Researcher: The target is the SpoVG protein of Sporolituus thermophilus DSM 23256.

Target sequence: MMKITSVMFKKANRQQEKLPGVIAIANIEIENAIVIRDVLFGKYPDDSNKYFLRFPRRKSQIGFYLVAYCISKEIHEQVIAQVIEAWQRIDTNEFEQEGKTVVEIV

Starting nanobody, numbered sequentially like the target: QVQLQESGGGLVQPGGSLRLSCAASGRTFGRRGVGWFRQAPGKGREFVASIGGIDVDTDYTDSVKGRFTISRDNAKNTMYLQMNNLKPEDTATYYCARSAFSIPVRDEDDYLHWGQGTQVTVSS

Backbone model:
């Protein structure tokens, strides 16, 4: 199982808040080795109430390319489950006051 | 809550040395990386050096490579920046900060807990 070792949650900016369901921006540390920045973290506003991650994209001539992504549904589910667990453990006061907070997953 | 306190700054002549310390209280640095940033008058805060929390990997901005050495002493819950061959352009307020991550990172947005700063002035 791929281990998330730390997540920093940041408040979304005004433009990101216009996207339906966005809760926060997540910078995710994987295996104490790789950080993926600017992953959108949110919850669909429909009846499913499912969480989602949107990995960072870069604009090209013909659209957008993912800068990072999970290569399988199974890996995606492993990643999002760990991010959800981290989100449930945040210091809410620090997040509201500082605009960012960190959860270590050790 | 973690509280960071820098010390060891001062006035020094070019070519001189200083050793900055960053002591953590309340909580230890833990497995998180720690870094030094600096801010000269009228400029933005810039990355200087960082050290990892698990592997003692280090990272330095180019202008200080070979002159500055970052280290940490987990028993004393303290991080150090040894600054040798100081130059006038090293004049700045130096800040220590605790990273969100265990690996060395350069972006100040990845640091959450910051010290108050210590002044380093390099002048004849």
């Amino acid at each position: 199982m791929m281990k998330i070792t730390s997540v920093m949650f940041k408040k979304a900016n005004r433009q990101q808040e216009k996207l339906p369901g966005v809760i926060a921006i997540a910078n995710i540390e994987i295996e104490n080795a790789i950080v993926i920045r600017d992953v959108l973290f949110g919850k669909y506003p429909d009846d499913s109430n499912k969480y989602f991650l949107r990995f960072p994209r870069r604009k090209s001539q013909i659209g957008f390319y993912l800068v990072a992504y999970c290569i399988s549904k199974e890996i995606h589910e492993q990643v999002i489950a760990q991010v959800i667990e981290a989100w449930q453990r945040i210091d809410t006061n620090e997040f509201e006051q500082e605009g960012k907070t960190v959860v270590e997953i050790v | 809550q973690v509280q960071l306190q820098e010390s060891g700054g001062g006035l020094v002549q070019p070519g001189g040395s200083l050793r900055l310390s960053c002591a953590a209280s309340g909580r230890t640095f833990g497995r998180r990386g720690v870094g030094w940033f600096r801010q000269a008058p009228g400029k933005g805060r810039e990355f200087v050096a960082s050290i990892g929390g698990i592997d003692v990997d280090t990272d330095y901005t180019d202008s200080v490579k070979g002159r500055f050495t970052i280290s940490r002493d987990n028993a004393k819950n303290t991080m150090y920046l040894q600054m040798n061959n100081l130059k006038p352009e090293d004049t700045a307020t130096y800040y220590c900060a605790r990273s969100a991550f265990s690996i060395p990172v350069r972006d100040e947005d990845d640091y959450l807990h910051w010290g108050q700063g210590t002044q380093v002035t390099v002048s004849s």

Modeller: All structures here are predicted, and every verdict on binding is computed from them rather than measured.

Researcher: The first candidate is Ser102Thr/Asp110Leu/Leu112Gly, in the nanobody's CDR3. Ser102 hydrogen-bonds to target Glu29 and Asn32, Asp110 bonds to target Asn27 and Arg37, and Leu112 rests against target Lys100. Would this help or hurt?

Modeller: Hurt badly, by prediction. No credible complex forms. Losing a salt bridge and a hydrophobic side chain could explain it, but the mutations can't be separated.

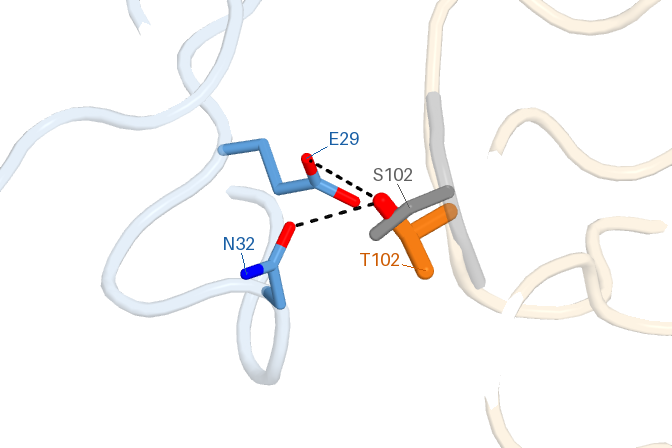
Ser102Thr beside target Glu29 and Asn32, with the old side chain gray, the new one orange and target residues blue. Dashes in these pictures mark polar contacts in a single prediction; only those that persist from model to model count as bonds in the text.

Researcher: What's the likely effect of Ile54Gln/Ser102Gly/Tyr111Met? Besides Ser102, this changes CDR2's Ile54, which touches target Asn32, and Tyr111, whose backbone bonds to target Lys100.

Modeller: Likely a large loss in binding, with no reliable placement on the target. Glycine removes a hydroxyl and loosens the loop, though either other mutation could be responsible.

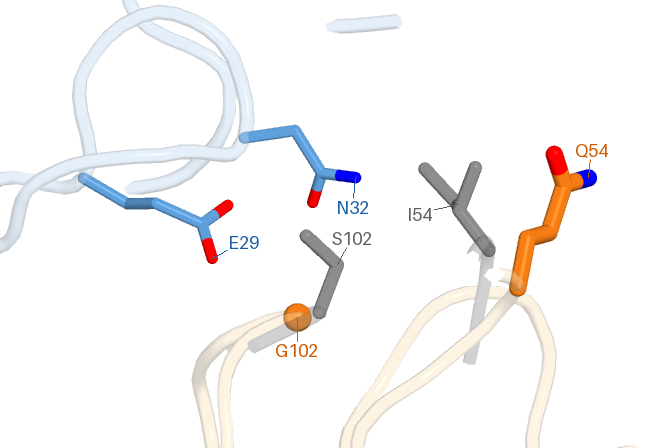
Ser102Gly and Ile54Gln with target Glu29 and Asn32.

Researcher: Does binding rise with Tyr111Asp alone, at the residue making that backbone bond?

Modeller: No, predicted binding falls steeply, and the pose becomes uncertain. Aspartate could make the same backbone bond, so that contact doesn't explain it. Perhaps the aromatic ring supports CDR3's shape.

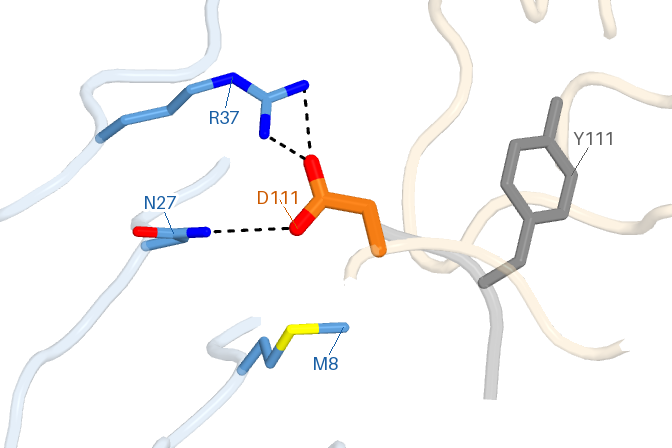
Tyr111Asp with target Met8, Asn27 and Arg37.

Researcher: CDR3's Phe101 lies across target Ser6, Asn27, Glu29 and Val35. Would Phe101Asn help or hurt?

Modeller: It is predicted to hurt greatly, leaving no convincing pose. A small polar amide probably cannot cover the strand surface that the ring does.

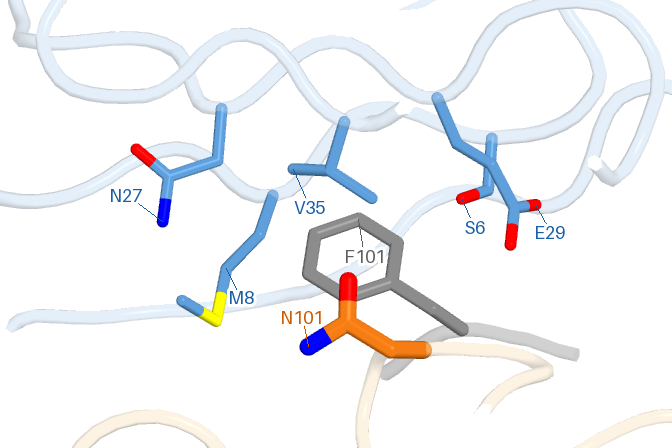
Phe101Asn with target Ser6, Met8, Asn27, Glu29 and Val35.

Researcher: In CDR1, Arg32 leans against target Val102 and Glu104, forming a salt bridge with the latter. What's the likely effect of Arg32His?

Modeller: Likely a loss in binding. Histidine touches and hydrogen-bonds to Glu104 but leaves Val102. The nanobody also loses Arg98's salt bridge to target Glu104 and Ile103's backbone bond to target Glu29. The polar ring may fit this spot poorly.

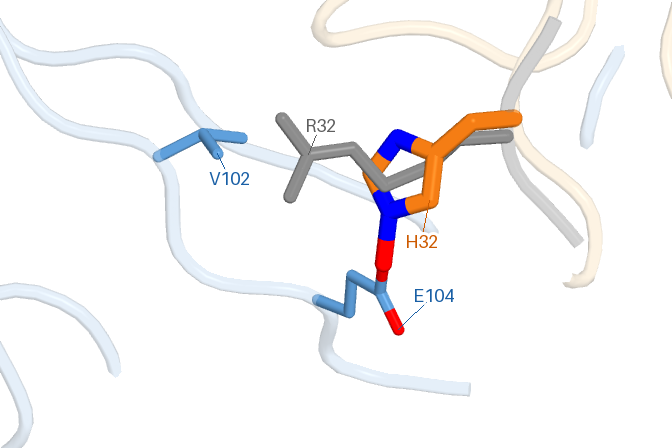
Arg32His with target Val102 and Glu104.

Researcher: Does binding rise if Arg32Leu replaces that same arginine?

Modeller: Yes, it rises in the prediction, making this the reference, the design that further mutations build on. Leucine retains contact with target Val102 and Glu104, and nanobody Arg31 gains a backbone bond to Glu104, though a few CDR3 contacts lapse. Nonpolar contact with the valine apparently matters more than the salt bridge.

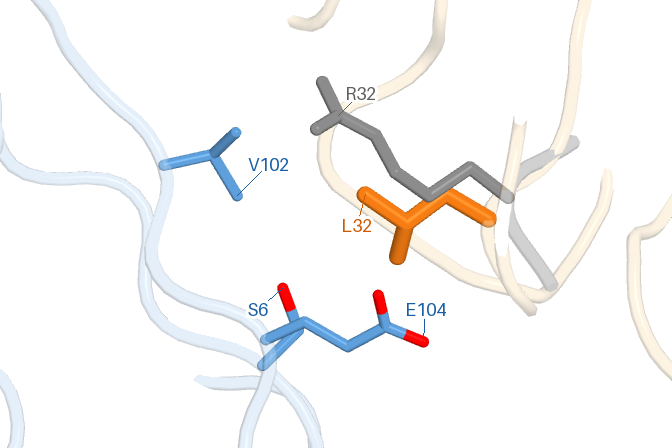
Arg32Leu with target Ser6, Val102 and Glu104.

Researcher: Would Ser102Thr by itself help or hurt? The serine still bonds to target Glu29 and Asn32.

Modeller: Help, by prediction, and it joins the reference. Threonine preserves the hydrogen bonds and nestles against Glu29, while nanobody Ile103 now reaches target Asn32. The extra methyl probably tightens the fit. This points to the other mutations in the first candidate's loss, although that candidate still had Arg32.

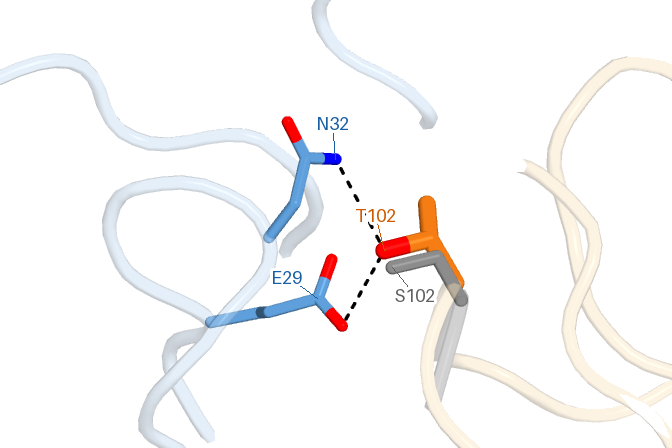
Ser102Thr with target Glu29 and Asn32.

Researcher: What's the likely effect of Arg31Asn/Ile54Val/Asp57Thr? Arg31 touches target Glu104 and bonds to it through the backbone, Ile54 now only grazes target Asn32, and Asp57 has no lasting partner.

Modeller: Likely a gain, and all three enter the reference. Asn31 keeps the backbone bond and adds another hydrogen bond to Glu104, while the CDR2 contacts are unchanged. That new bond is a plausible cause, but no candidate isolates it.

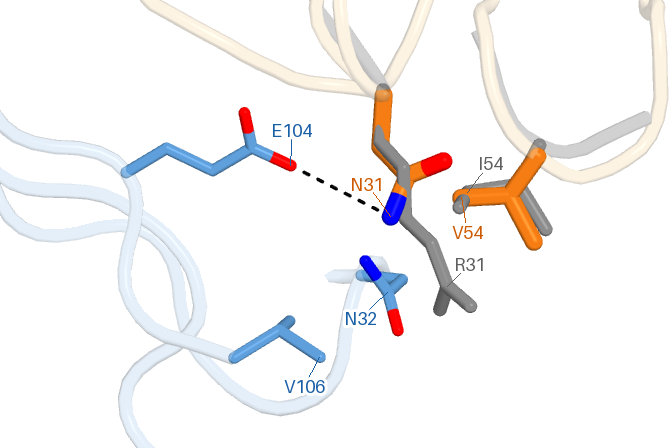
Arg31Asn and Ile54Val with target Asn32, Glu104 and Val106.

Researcher: Leu112 now sits against target Lys100, Thr101 and Val102. Does binding rise after Leu112Tyr?

Modeller: No, it is expected to fall sharply. Tyrosine keeps Lys100 and Val102 but misses Thr101, and nanobody Leu32 loses target Val102. The larger ring may disturb how both loops meet this strand.

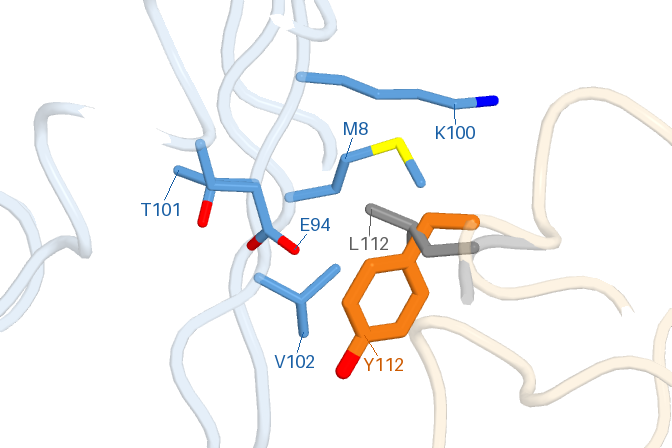
Leu112Tyr with target Met8, Glu94, Lys100, Thr101 and Val102.

Researcher: Would Gly52Ser help or hurt? This CDR2 glycine has no consistent contact with the target.

Modeller: Neither, really, in the prediction, so the reference stays. Serine finds no partner either, although nanobody Val54 settles against target Asn32. The position seems peripheral enough to tolerate a small side chain.

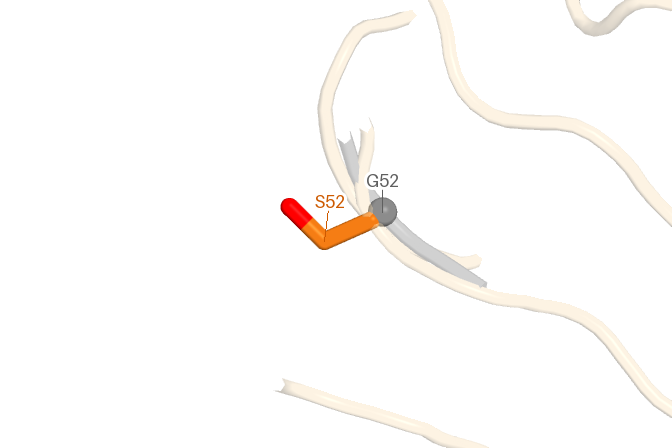
Gly52Ser, with no target residue close enough to draw.

Researcher: What's the likely effect of Leu32Met/Gly33Ala/Leu112Val? Leu32 contacts target Val102 and Glu104, Gly33 has no regular partner, and Leu112 covers target Lys100 through Val102.

Modeller: Likely a loss. Met32 retains only Glu104, and Ala33 gains nothing. Val112 keeps target Val102 and, like nanobody Phe101, picks up target Met8, but gives up Lys100 and Thr101. Either leucine's removal could weaken the packing, and the alanine can't be excluded.

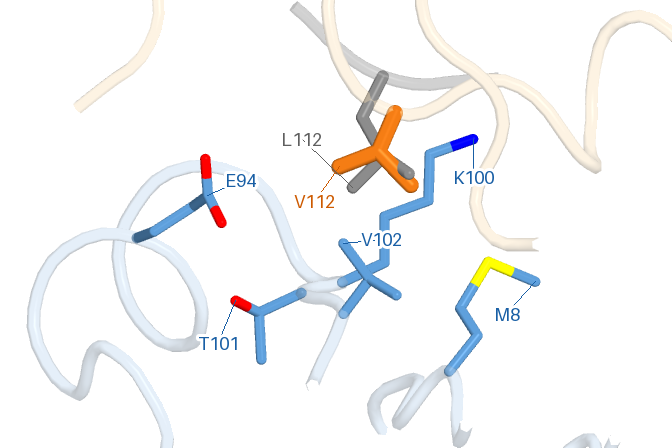
Leu112Val with target Met8, Glu94, Lys100, Thr101 and Val102.

Researcher: CDR3's Asp109 forms salt bridges with target Lys10 and Lys100, plus a backbone bond to Lys100. Does binding rise after Asp109Thr?

Modeller: No, modelled binding falls. The backbone bond survives, but both salt bridges go. The paired lysines seem to call for a negative charge.

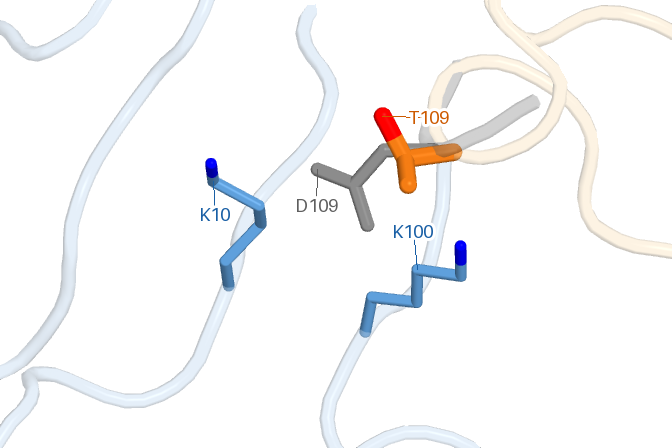
Asp109Thr with target Lys10 and Lys100.

Researcher: Would Glu108Trp/Asp110Gln/Leu112Trp help or hurt? Glu108 brushes target Lys100, Asp110 pairs with target Arg37, and Leu112 lies along target Lys100 through Val102.

Modeller: Hurt considerably, the prediction says. Trp108 has no stable contact, Gln110 touches Arg37 without a salt bridge, and Trp112 trades target Thr101 for Glu94. Nanobody Asp107 and Asp109 pair with Arg37, but Asp109 loses both lysine bridges and Leu32 loses target Val102. Added bulk and lost charge may both contribute.

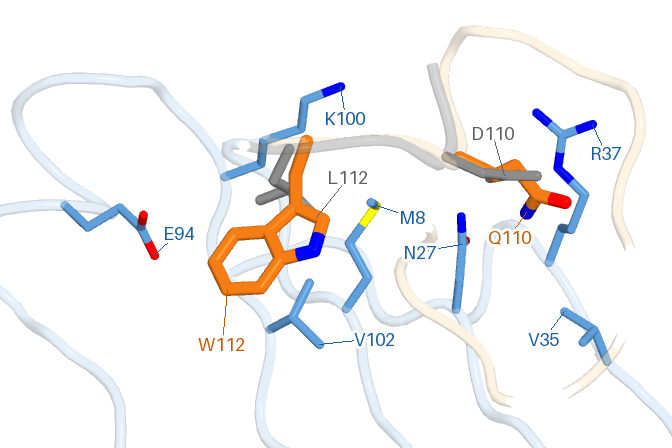
Leu112Trp and Asp110Gln with target residues including Arg37, Glu94, Lys100 and Val102.

Researcher: CDR3's Ala100 tucks against target Met8 and Val102, with a backbone bond to target Ser6. What's the likely effect of Ala100Val?

Modeller: Likely a loss. Valine keeps those contacts, and nanobody Asn31 and Leu112 gain contact with target Glu104 and Glu94 respectively. However, Asp109 loses its bridges to the target's lysines, suggesting that the extra bulk shifts the loop.

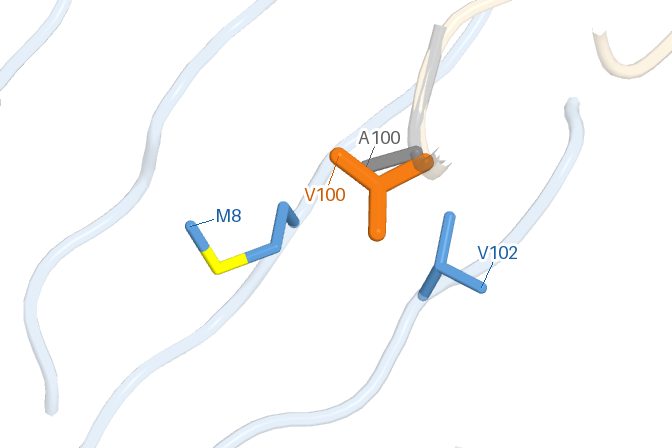
Ala100Val with target Met8 and Val102.

Researcher: Does binding rise after Phe101Val/Thr102Arg/Asp110Ala? Phe101 covers target Asn27, Glu29 and Val35, Thr102 bonds to target Glu29 and Asn32, and Asp110 pairs with target Arg37.

Modeller: No, predicted binding drops drastically, without a trustworthy pose. The ring, hydroxyl and negative charge vanish together, so their shares are unknown.

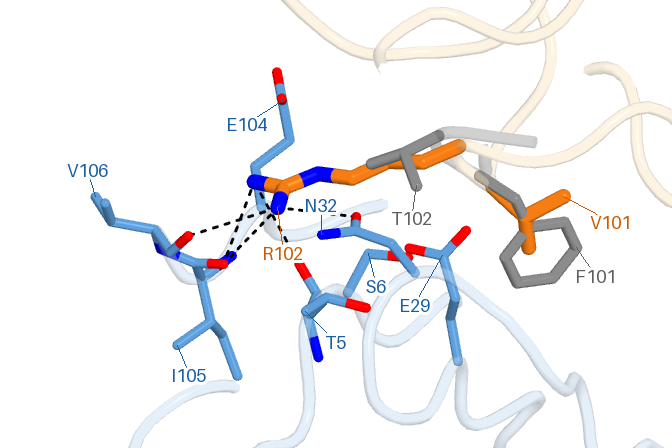
Thr102Arg and Phe101Val with target residues including Ser6, Glu29 and Asn32.

Researcher: Would Gly30Met/Thr102Pro/Tyr111Asn help or hurt? Gly30 skims target Glu104, Thr102 bonds to target Glu29 through its backbone as well as its side chain, and Tyr111's backbone bonds to target Lys100.

Modeller: A severe setback is predicted, with no dependable docking. Proline lacks both the hydroxyl and a backbone NH, and Tyr111's ring is gone again. Any of the three could contribute.

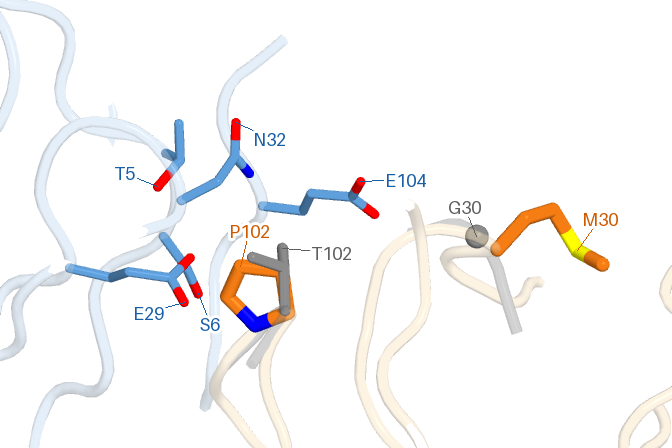
Thr102Pro and Gly30Met, laid onto the reference's pose, with target residues including Glu29, Asn32 and Glu104.

Researcher: What's the likely effect of Phe101Leu, replacing the ring against target Asn27, Glu29 and Val35?

Modeller: Likely a large loss. Leucine reaches Glu29 and Val35 but not Asn27. Nanobody Ile103 loses target Ala33, and Asp109's lysine bridges disappear. Taken with the asparagine result, this suggests the site needs a broad ring, beyond simple hydrophobicity.

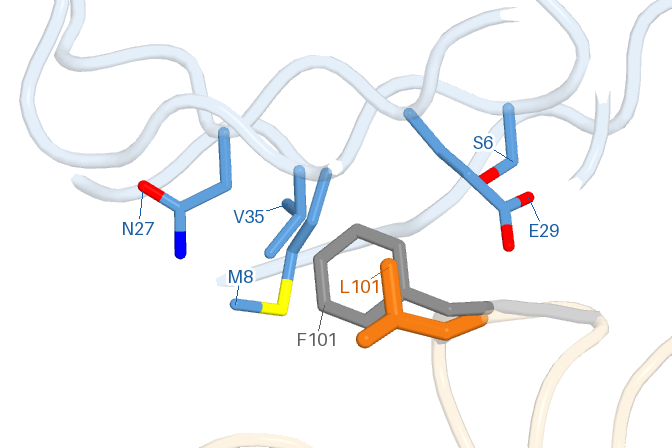
Phe101Leu with target Ser6, Met8, Asn27, Glu29 and Val35.

Researcher: CDR3's Asp107 now makes only glancing contact with target Arg37. Does binding rise after Asp107Ser?

Modeller: No, it stays about flat in the prediction, and the reference is unchanged. Serine has no persistent contact, but nanobody Asp110 already pairs with Arg37, probably making this charge dispensable.

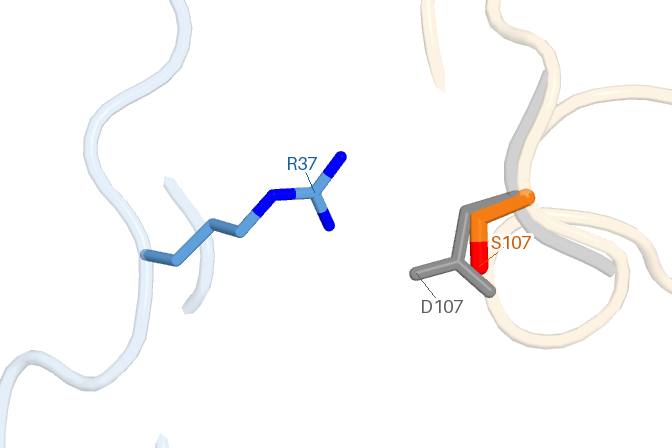
Asp107Ser with target Arg37.

Researcher: Would Asp110Asn help or hurt, at the aspartate bridging to target Arg37?

Modeller: Hurt, by prediction. Asparagine only grazes target Met8, Asn27 and Arg37. Nanobody Asp107 takes over the salt bridge, evidently without compensating. Since the shape hardly changes, the charge at 110 seems to matter.

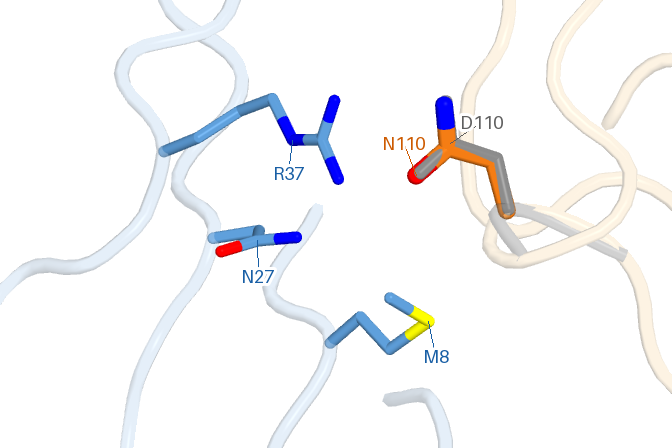
Asp110Asn with target Met8, Asn27 and Arg37.

Researcher: Which design is best overall?

Modeller: The one carrying Arg31Asn/Arg32Leu/Ile54Val/Asp57Thr/Ser102Thr. It is predicted to bind far better than the start, though confidence in its interface is only moderate.

Final sequence: QVQLQESGGGLVQPGGSLRLSCAASGRTFGNLGVGWFRQAPGKGREFVASIGGVDVTTDYTDSVKGRFTISRDNAKNTMYLQMNNLKPEDTATYYCARSAFTIPVRDEDDYLHWGQGTQVTVSS

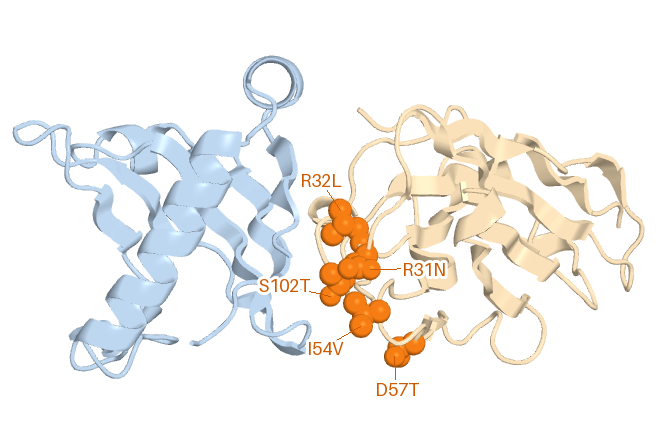
The final complex, with the target pale blue, the nanobody pale orange and side chains that differ from the start as orange spheres.

Researcher: What does this target want from a binder?

Modeller: The predictions favor a CDR3 fitted closely to the target's strands. That means a small alanine at 100 against target Met8 and Val102, phenylalanine at 101 over target Asn27, Glu29 and Val35, and threonine at 102 bonding to target Glu29 and Asn32. They favor negative charges at 109, facing target Lys10 and Lys100, and at 110, facing target Arg37. Tyrosine at 111 and leucine at 112 are worth keeping beside target Lys100.

In CDR1, they favor leucine at 32 against target Val102, and possibly asparagine at 31 for target Glu104. Nanobody positions 52 and 107 appear to tolerate serine. They argue against shrinking the rings at 101 and 111, adding bulk at 100 or 112, and neutralizing Asp109 or Asp110.